Substitutions in an antibody Fv against deoxynucleoside kinase

The target is deoxynucleoside kinase from Capnocytophaga: MEEFVKLVEHILYMENFNTAITPDLKQKFIELNRTYGNNVPDKYKADVNRLYNSFRDKQSVEVDSNAYAVS

The starting Fv, numbered sequentially along each chain: VH: QVQLVQSGAEVKETGESLNISCKVSGNISGDFLISWVRQMPGNGLEWMGRINIDKSDTNYRPSFQGHVTISADKSTSTAYLQWRSLKASDTAMYYCARMMHGFDTWDTSSLGFDIWGQGTMVTVSS VL: EIVMTQSPLTLPVTPGAPASISCRSSQSLLFGLHLTLLDWYLQKPGQSPQLLIYLASNRFSGVPDRFSGSGSGTDFTLKISRVEAEDVGVYYCMQSGEITDFGQGTRLEIK

Every structure and binding outcome here comes from computation, and none is measured.

1. What happens with H to F at VH position 101, which touches target M14, and L to Y at VL position 33, which touches target Y44 and hydrogen-bonds through its backbone to E9? Predicted affinity rises, and this candidate becomes the parent for further substitutions. The phenylalanine adds target Y13, F17 and T19, while the tyrosine adds P41 and K43. Broader aromatic packing probably helps, though neither substitution can be credited alone.

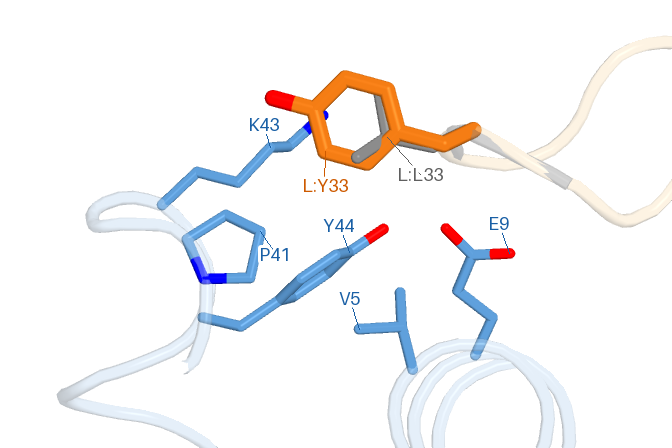
VL L to Y at position 33 (old side chain gray, new orange), with target V5, E9, P41, K43 and Y44 in blue. Dashes in these pictures mark polar contacts in a single prediction; the description keeps to bonds found in a majority of the models.

2. What about S to D at VH position 109, hydrogen-bonded to target H10, with Y to L at VL position 33, which lies against target P41, K43 and Y44? The pair is predicted to be harmful and is dropped. Leucine keeps those neighbors, but aspartate loses H10, suggesting that the serine's bond matters.

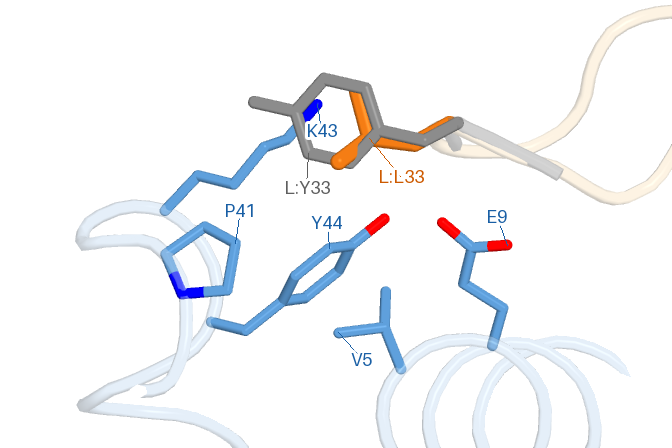
VL Y to L at position 33, with target P41, K43 and Y44.

3. How does the design respond to F to Q at VH position 101, against target Y13, M14, F17 and T19, plus L to S at VL position 35, against target E9 and H10? Predicted affinity falls sharply, so the parent stays. No reliable binding geometry emerges, perhaps because two hydrophobic contacts turn polar at once.

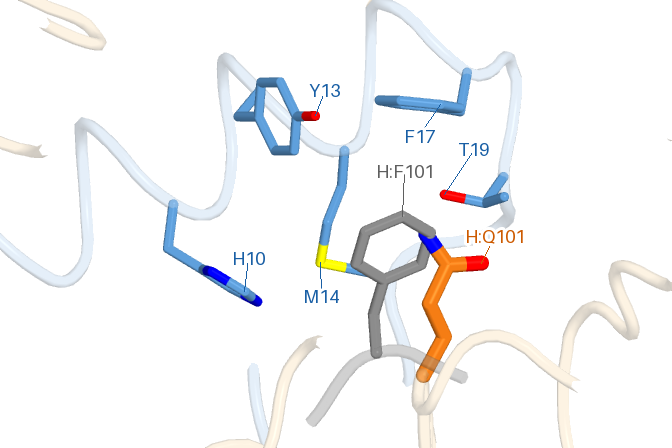
VH F to Q at position 101, overlaid on the parent's pose, with target Y13, M14, F17 and T19.

4. What follows from S to D at VH position 110, which grazes target H10, and L to F at VL position 35, which meets target E9 and H10? They are predicted to be harmless, but are not kept. Aspartate reaches target H10 and Y13, and phenylalanine adds K6. VH L111 loses target Y13, possibly offsetting those gains.

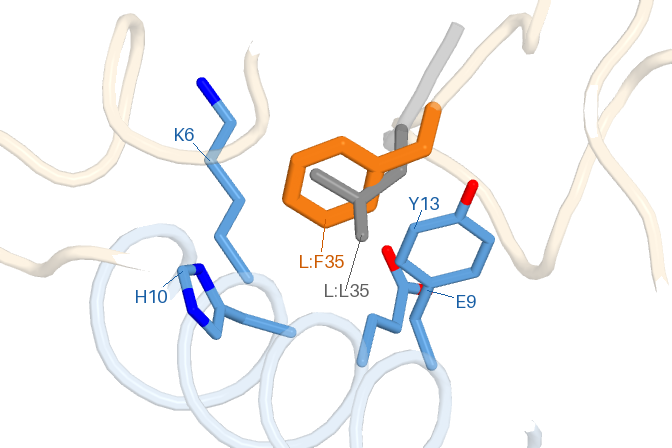
VL L to F at position 35, with target K6, E9, H10 and Y13.

5. What if R to G at VH position 50, resting on target F17, joins S to N at VH position 109, bonded to target H10? This is predicted to diminish binding greatly and is discarded. The complex cannot be modelled with confidence, so lost support for either target ring is only a possible cause.

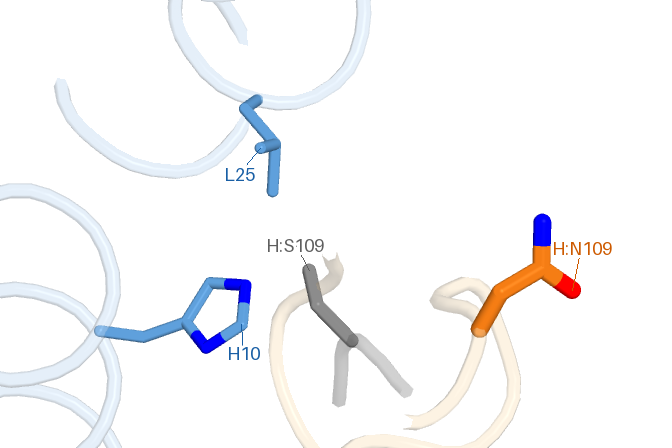
VH S to N at position 109, overlaid on the parent's pose, with target H10 and L25.

6. How does R to L at VH position 50, on target F17, fare with G to R at VH position 102, which brushes target H10? Predicted affinity falls, and the parent stands. Leucine still meets F17, the new arginine finds no stable partner, and VH L33 loses target T19. The bulk replacing glycine may disturb the loops, or leucine may be an imperfect stand-in for arginine.

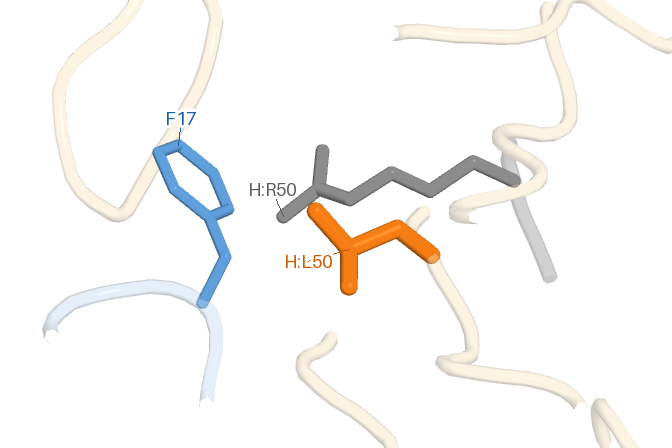
VH R to L at position 50, with target F17.

7. What comes of F to G at VL position 31, against target E9, L12 and Y13, and Y to F at VL position 33, contacting target E9, P41, K43 and Y44? The combination is predicted to be very harmful and is set aside. Glycine holds no steady contact, and phenylalanine only skims target L12. The Fv shifts, forming new bonds to target Y13 and D47 but losing one to A20. The ring at VL 31 may help seat its loop.

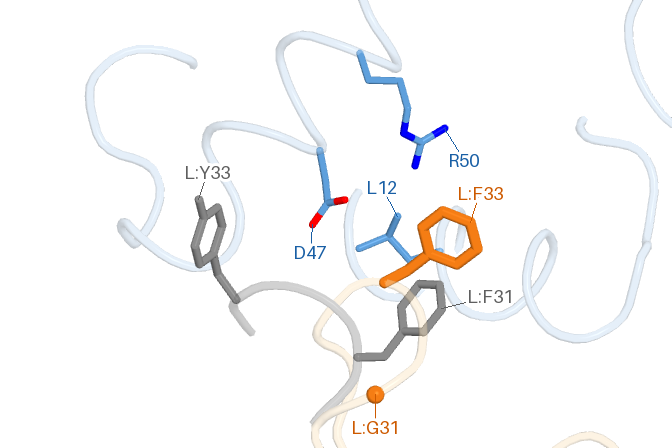
VL F to G at position 31 and Y to F at position 33, with the parent overlaid on the new pose, beside target L12, D47 and R50.

8. What is the effect of S to D at VH position 110, grazing target H10, with S to N at VL position 96, whose backbone bonds to target Y13? Predicted affinity hardly moves, and the parent is retained. Aspartate makes no lasting contact. The bond to Y13 survives, presumably because it needs no particular side chain.

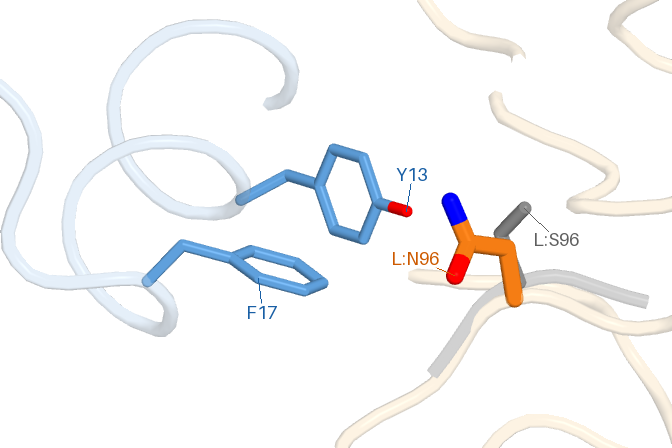
VL S to N at position 96, with target Y13 and F17.

9. What about D to I at VH position 31, bonded to the backbone of target A20, and L to K at VL position 35, beside target E9 and H10? They are predicted to be neutral and are not adopted. Isoleucine trades A20 for target T19, while lysine bonds to H10 and touches Y13. With neighboring contacts also rearranging, gains and losses may cancel.

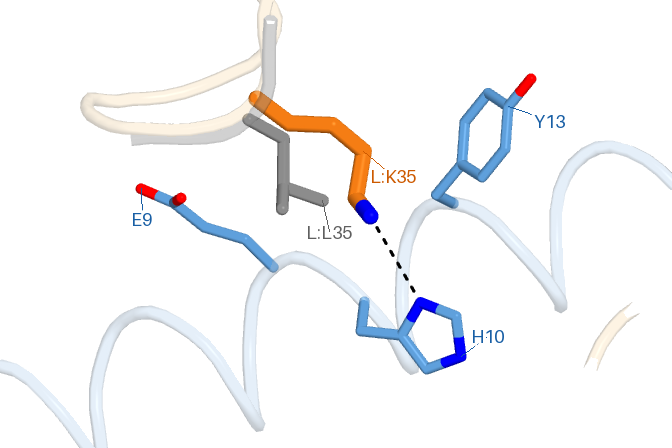
VL L to K at position 35, with target E9, H10 and Y13.

10. Where do L to M at VL position 35, on target E9 and H10, and L to I at VL position 37, on target Y13, lead? They are predicted to boost binding, giving a new parent. Methionine adds Y13 and isoleucine retains it. The fit around that ring may improve, but simply reaching it is not enough, since lysine does so in candidate 9.

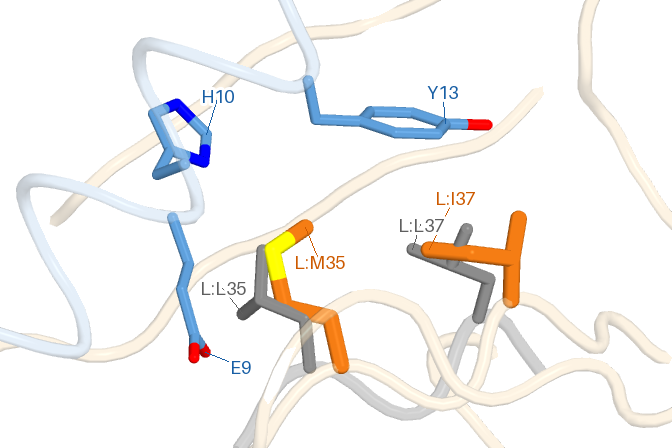
VL L to M at position 35 and L to I at position 37, with target E9, H10 and Y13.

11. What happens with D to E at VH position 31, contacting target T19 and A20, and F to L at VH position 101, contacting target Y13, M14, F17 and T19? Predicted affinity falls steeply, and neither is kept. Glutamate preserves the backbone bond to A20 but loses T19, and leucine loses Y13. A smaller, branched side chain probably spans this patch less well than a flat ring, though either substitution could contribute.

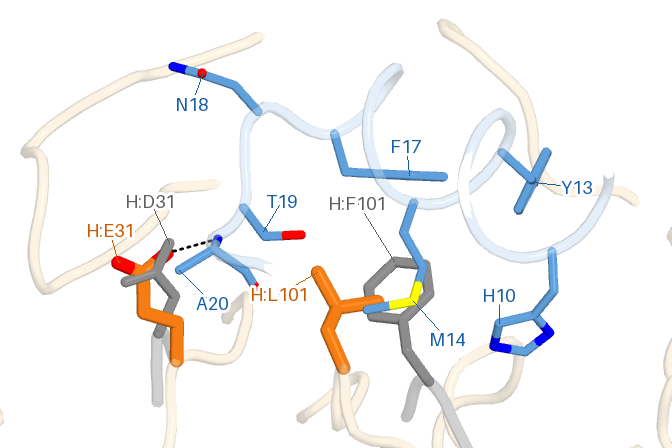
VH D to E at position 31 and F to L at position 101, with target Y13, M14, F17, T19 and A20.

12. How does L to V at VH position 33, on target F17 and T19, combine with I to L at VL position 37, on target Y13? The pair is predicted to be helpful and is carried forward. Valine keeps only F17, the restored leucine keeps Y13, and VH N52 gains a hydrogen bond to the backbone of target F17. The shorter valine may allow that closer approach.

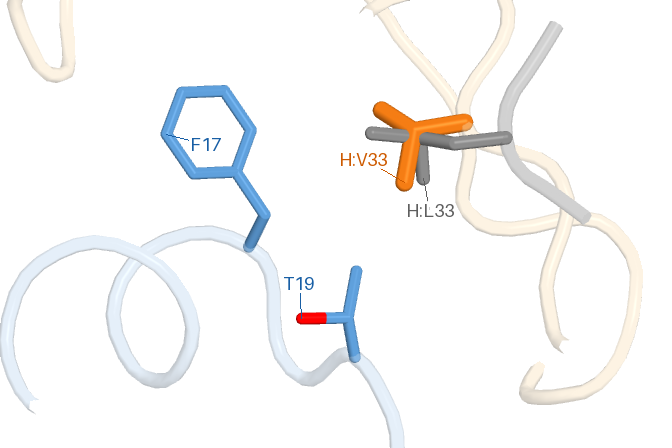
VH L to V at position 33, with target F17 and T19.

13. What if F to L at VH position 101, on target Y13, M14, F17 and T19, accompanies G to Y at VL position 32, which brushes target E9, K43 and Y44? The parent stays, as these are predicted to diminish binding severely. No dependable pose is found. The leucine shared with candidate 11 is a suspect, but tyrosine could also crowd the VL loop.

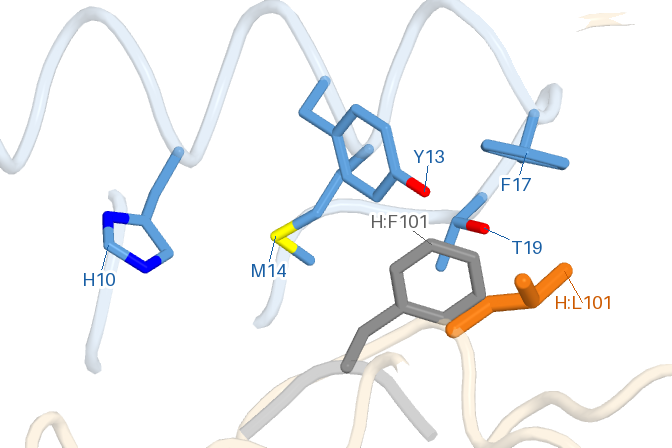
VH F to L at position 101, with target Y13, M14, F17 and T19.

14. What results from F to S at VH position 103, nestled among target K6, L7, H10 and L25, and S to G at VL position 96, backbone-bonded to target Y13? Predicted affinity falls a long way, and the candidate is dropped. Glycine keeps its bond, but the new serine has no stable contact. VH V33 also loses target F17, and VH D107 loses its salt bridge to target K28. Removing the aromatic anchor seems the likelier cause.

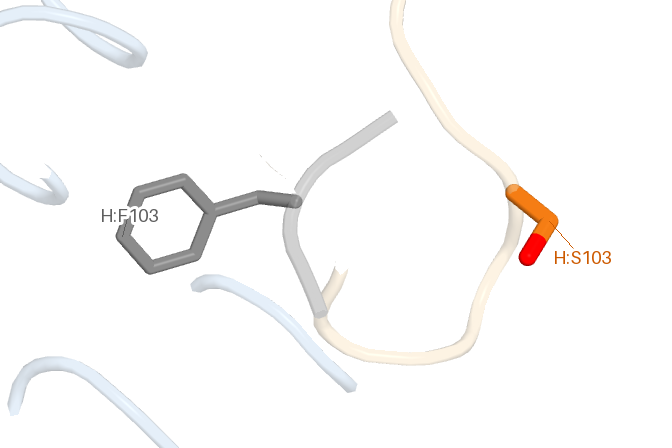
VH F to S at position 103, with the parent overlaid on the new pose and no target residue near enough to draw.

15. How about W to S at VH position 106, which has no steady target partner, and M to L at VL position 35, on target E9, H10 and Y13? Together they are predicted to be harmless, though the parent remains. Serine also lacks a partner, and leucine touches only E9. Methionine's extra reach therefore looks dispensable in this setting.

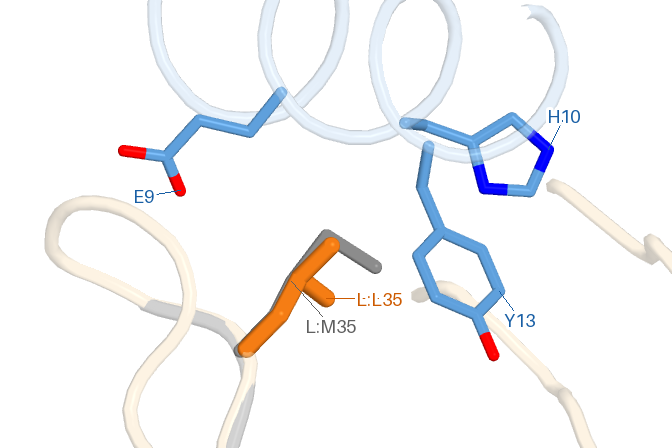
VL M to L at position 35, with target E9, H10 and Y13.

16. What do G to E at VH position 102, skimming target H10, and G to L at VL position 97, skimming target F17, bring? Predicted affinity is about level, so neither is retained. Glutamate only grazes H10 and leucine has no steady contact, although VH S109 now lies against H10. Both new side chains probably sit outside the main packing.

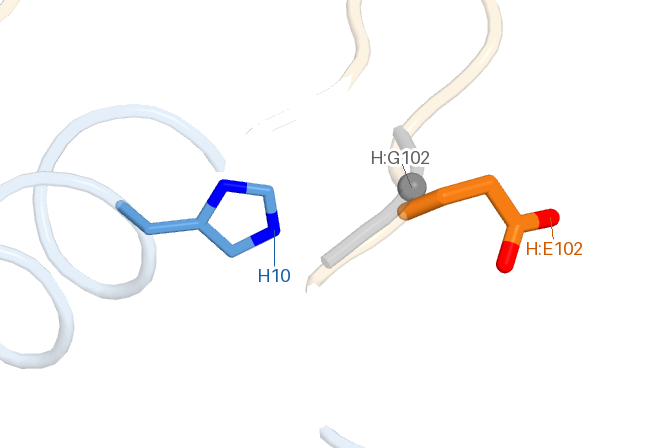
VH G to E at position 102, with target H10.

17. What follows from L to I at VH position 111, on target Y13, and Y to E at VL position 33, contacting target E9, P41, K43 and Y44? Predicted binding is essentially unchanged, and the parent stands. Isoleucine keeps Y13. Glutamate retains the backbone bond to E9 and forms a salt bridge with K43, which may compensate for lost packing and for repulsion from E9.

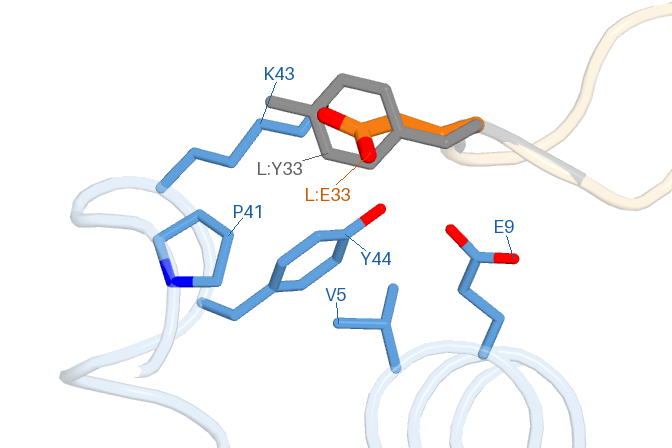
VL Y to E at position 33, with target E9, P41, K43 and Y44.

The best design is candidate 12, predicted to bind far better than the start, with a confidently modelled interface. In VH it carries L to V at position 33 and H to F at position 101, and in VL, L to Y at position 33 and L to M at position 35.

Its sequence is: VH: QVQLVQSGAEVKETGESLNISCKVSGNISGDFVISWVRQMPGNGLEWMGRINIDKSDTNYRPSFQGHVTISADKSTSTAYLQWRSLKASDTAMYYCARMMFGFDTWDTSSLGFDIWGQGTMVTVSS VL: EIVMTQSPLTLPVTPGAPASISCRSSQSLLFGYHMTLLDWYLQKPGQSPQLLIYLASNRFSGVPDRFSGSGSGTDFTLKISRVEAEDVGVYYCMQSGEITDFGQGTRLEIK

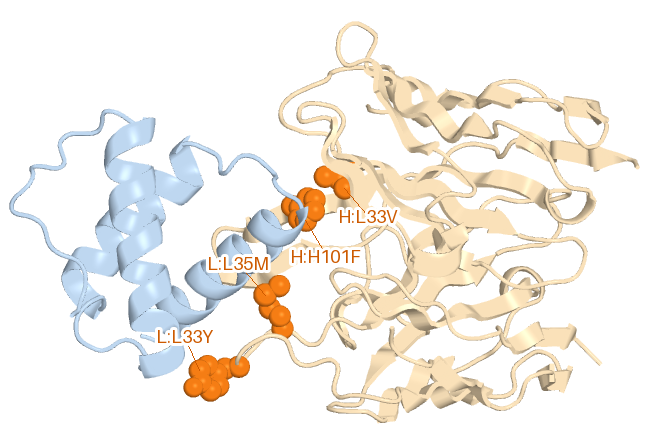
The final complex, with the target pale blue, the binder pale orange and side chains that differ from the start as orange spheres.

The predictions favor aromatic and hydrophobic cover along the target helix bearing H10, Y13, M14 and F17. Phenylalanines at VH 101, VH 103 and VL 31 appear to anchor it, while VH V33, R50 and M99 surround target F17, and VH L111 and VL L37 meet target Y13. Polar contacts frame this core: VH S109 bonds to target H10, VH D31, N52 and K55 to the target backbone between F17 and A20, and VL Y33 and H34 to target E9, while VH D107 pairs with target K28.

VL 35 accepts several large side chains, and VL 33 accepts either tyrosine's packing or glutamate's salt bridge. Because the substitutions come in pairs, individual roles remain inferences, but the predictions argue against replacing the three phenylalanines with smaller or polar residues, and favor leaving VH R50 and S109 in place.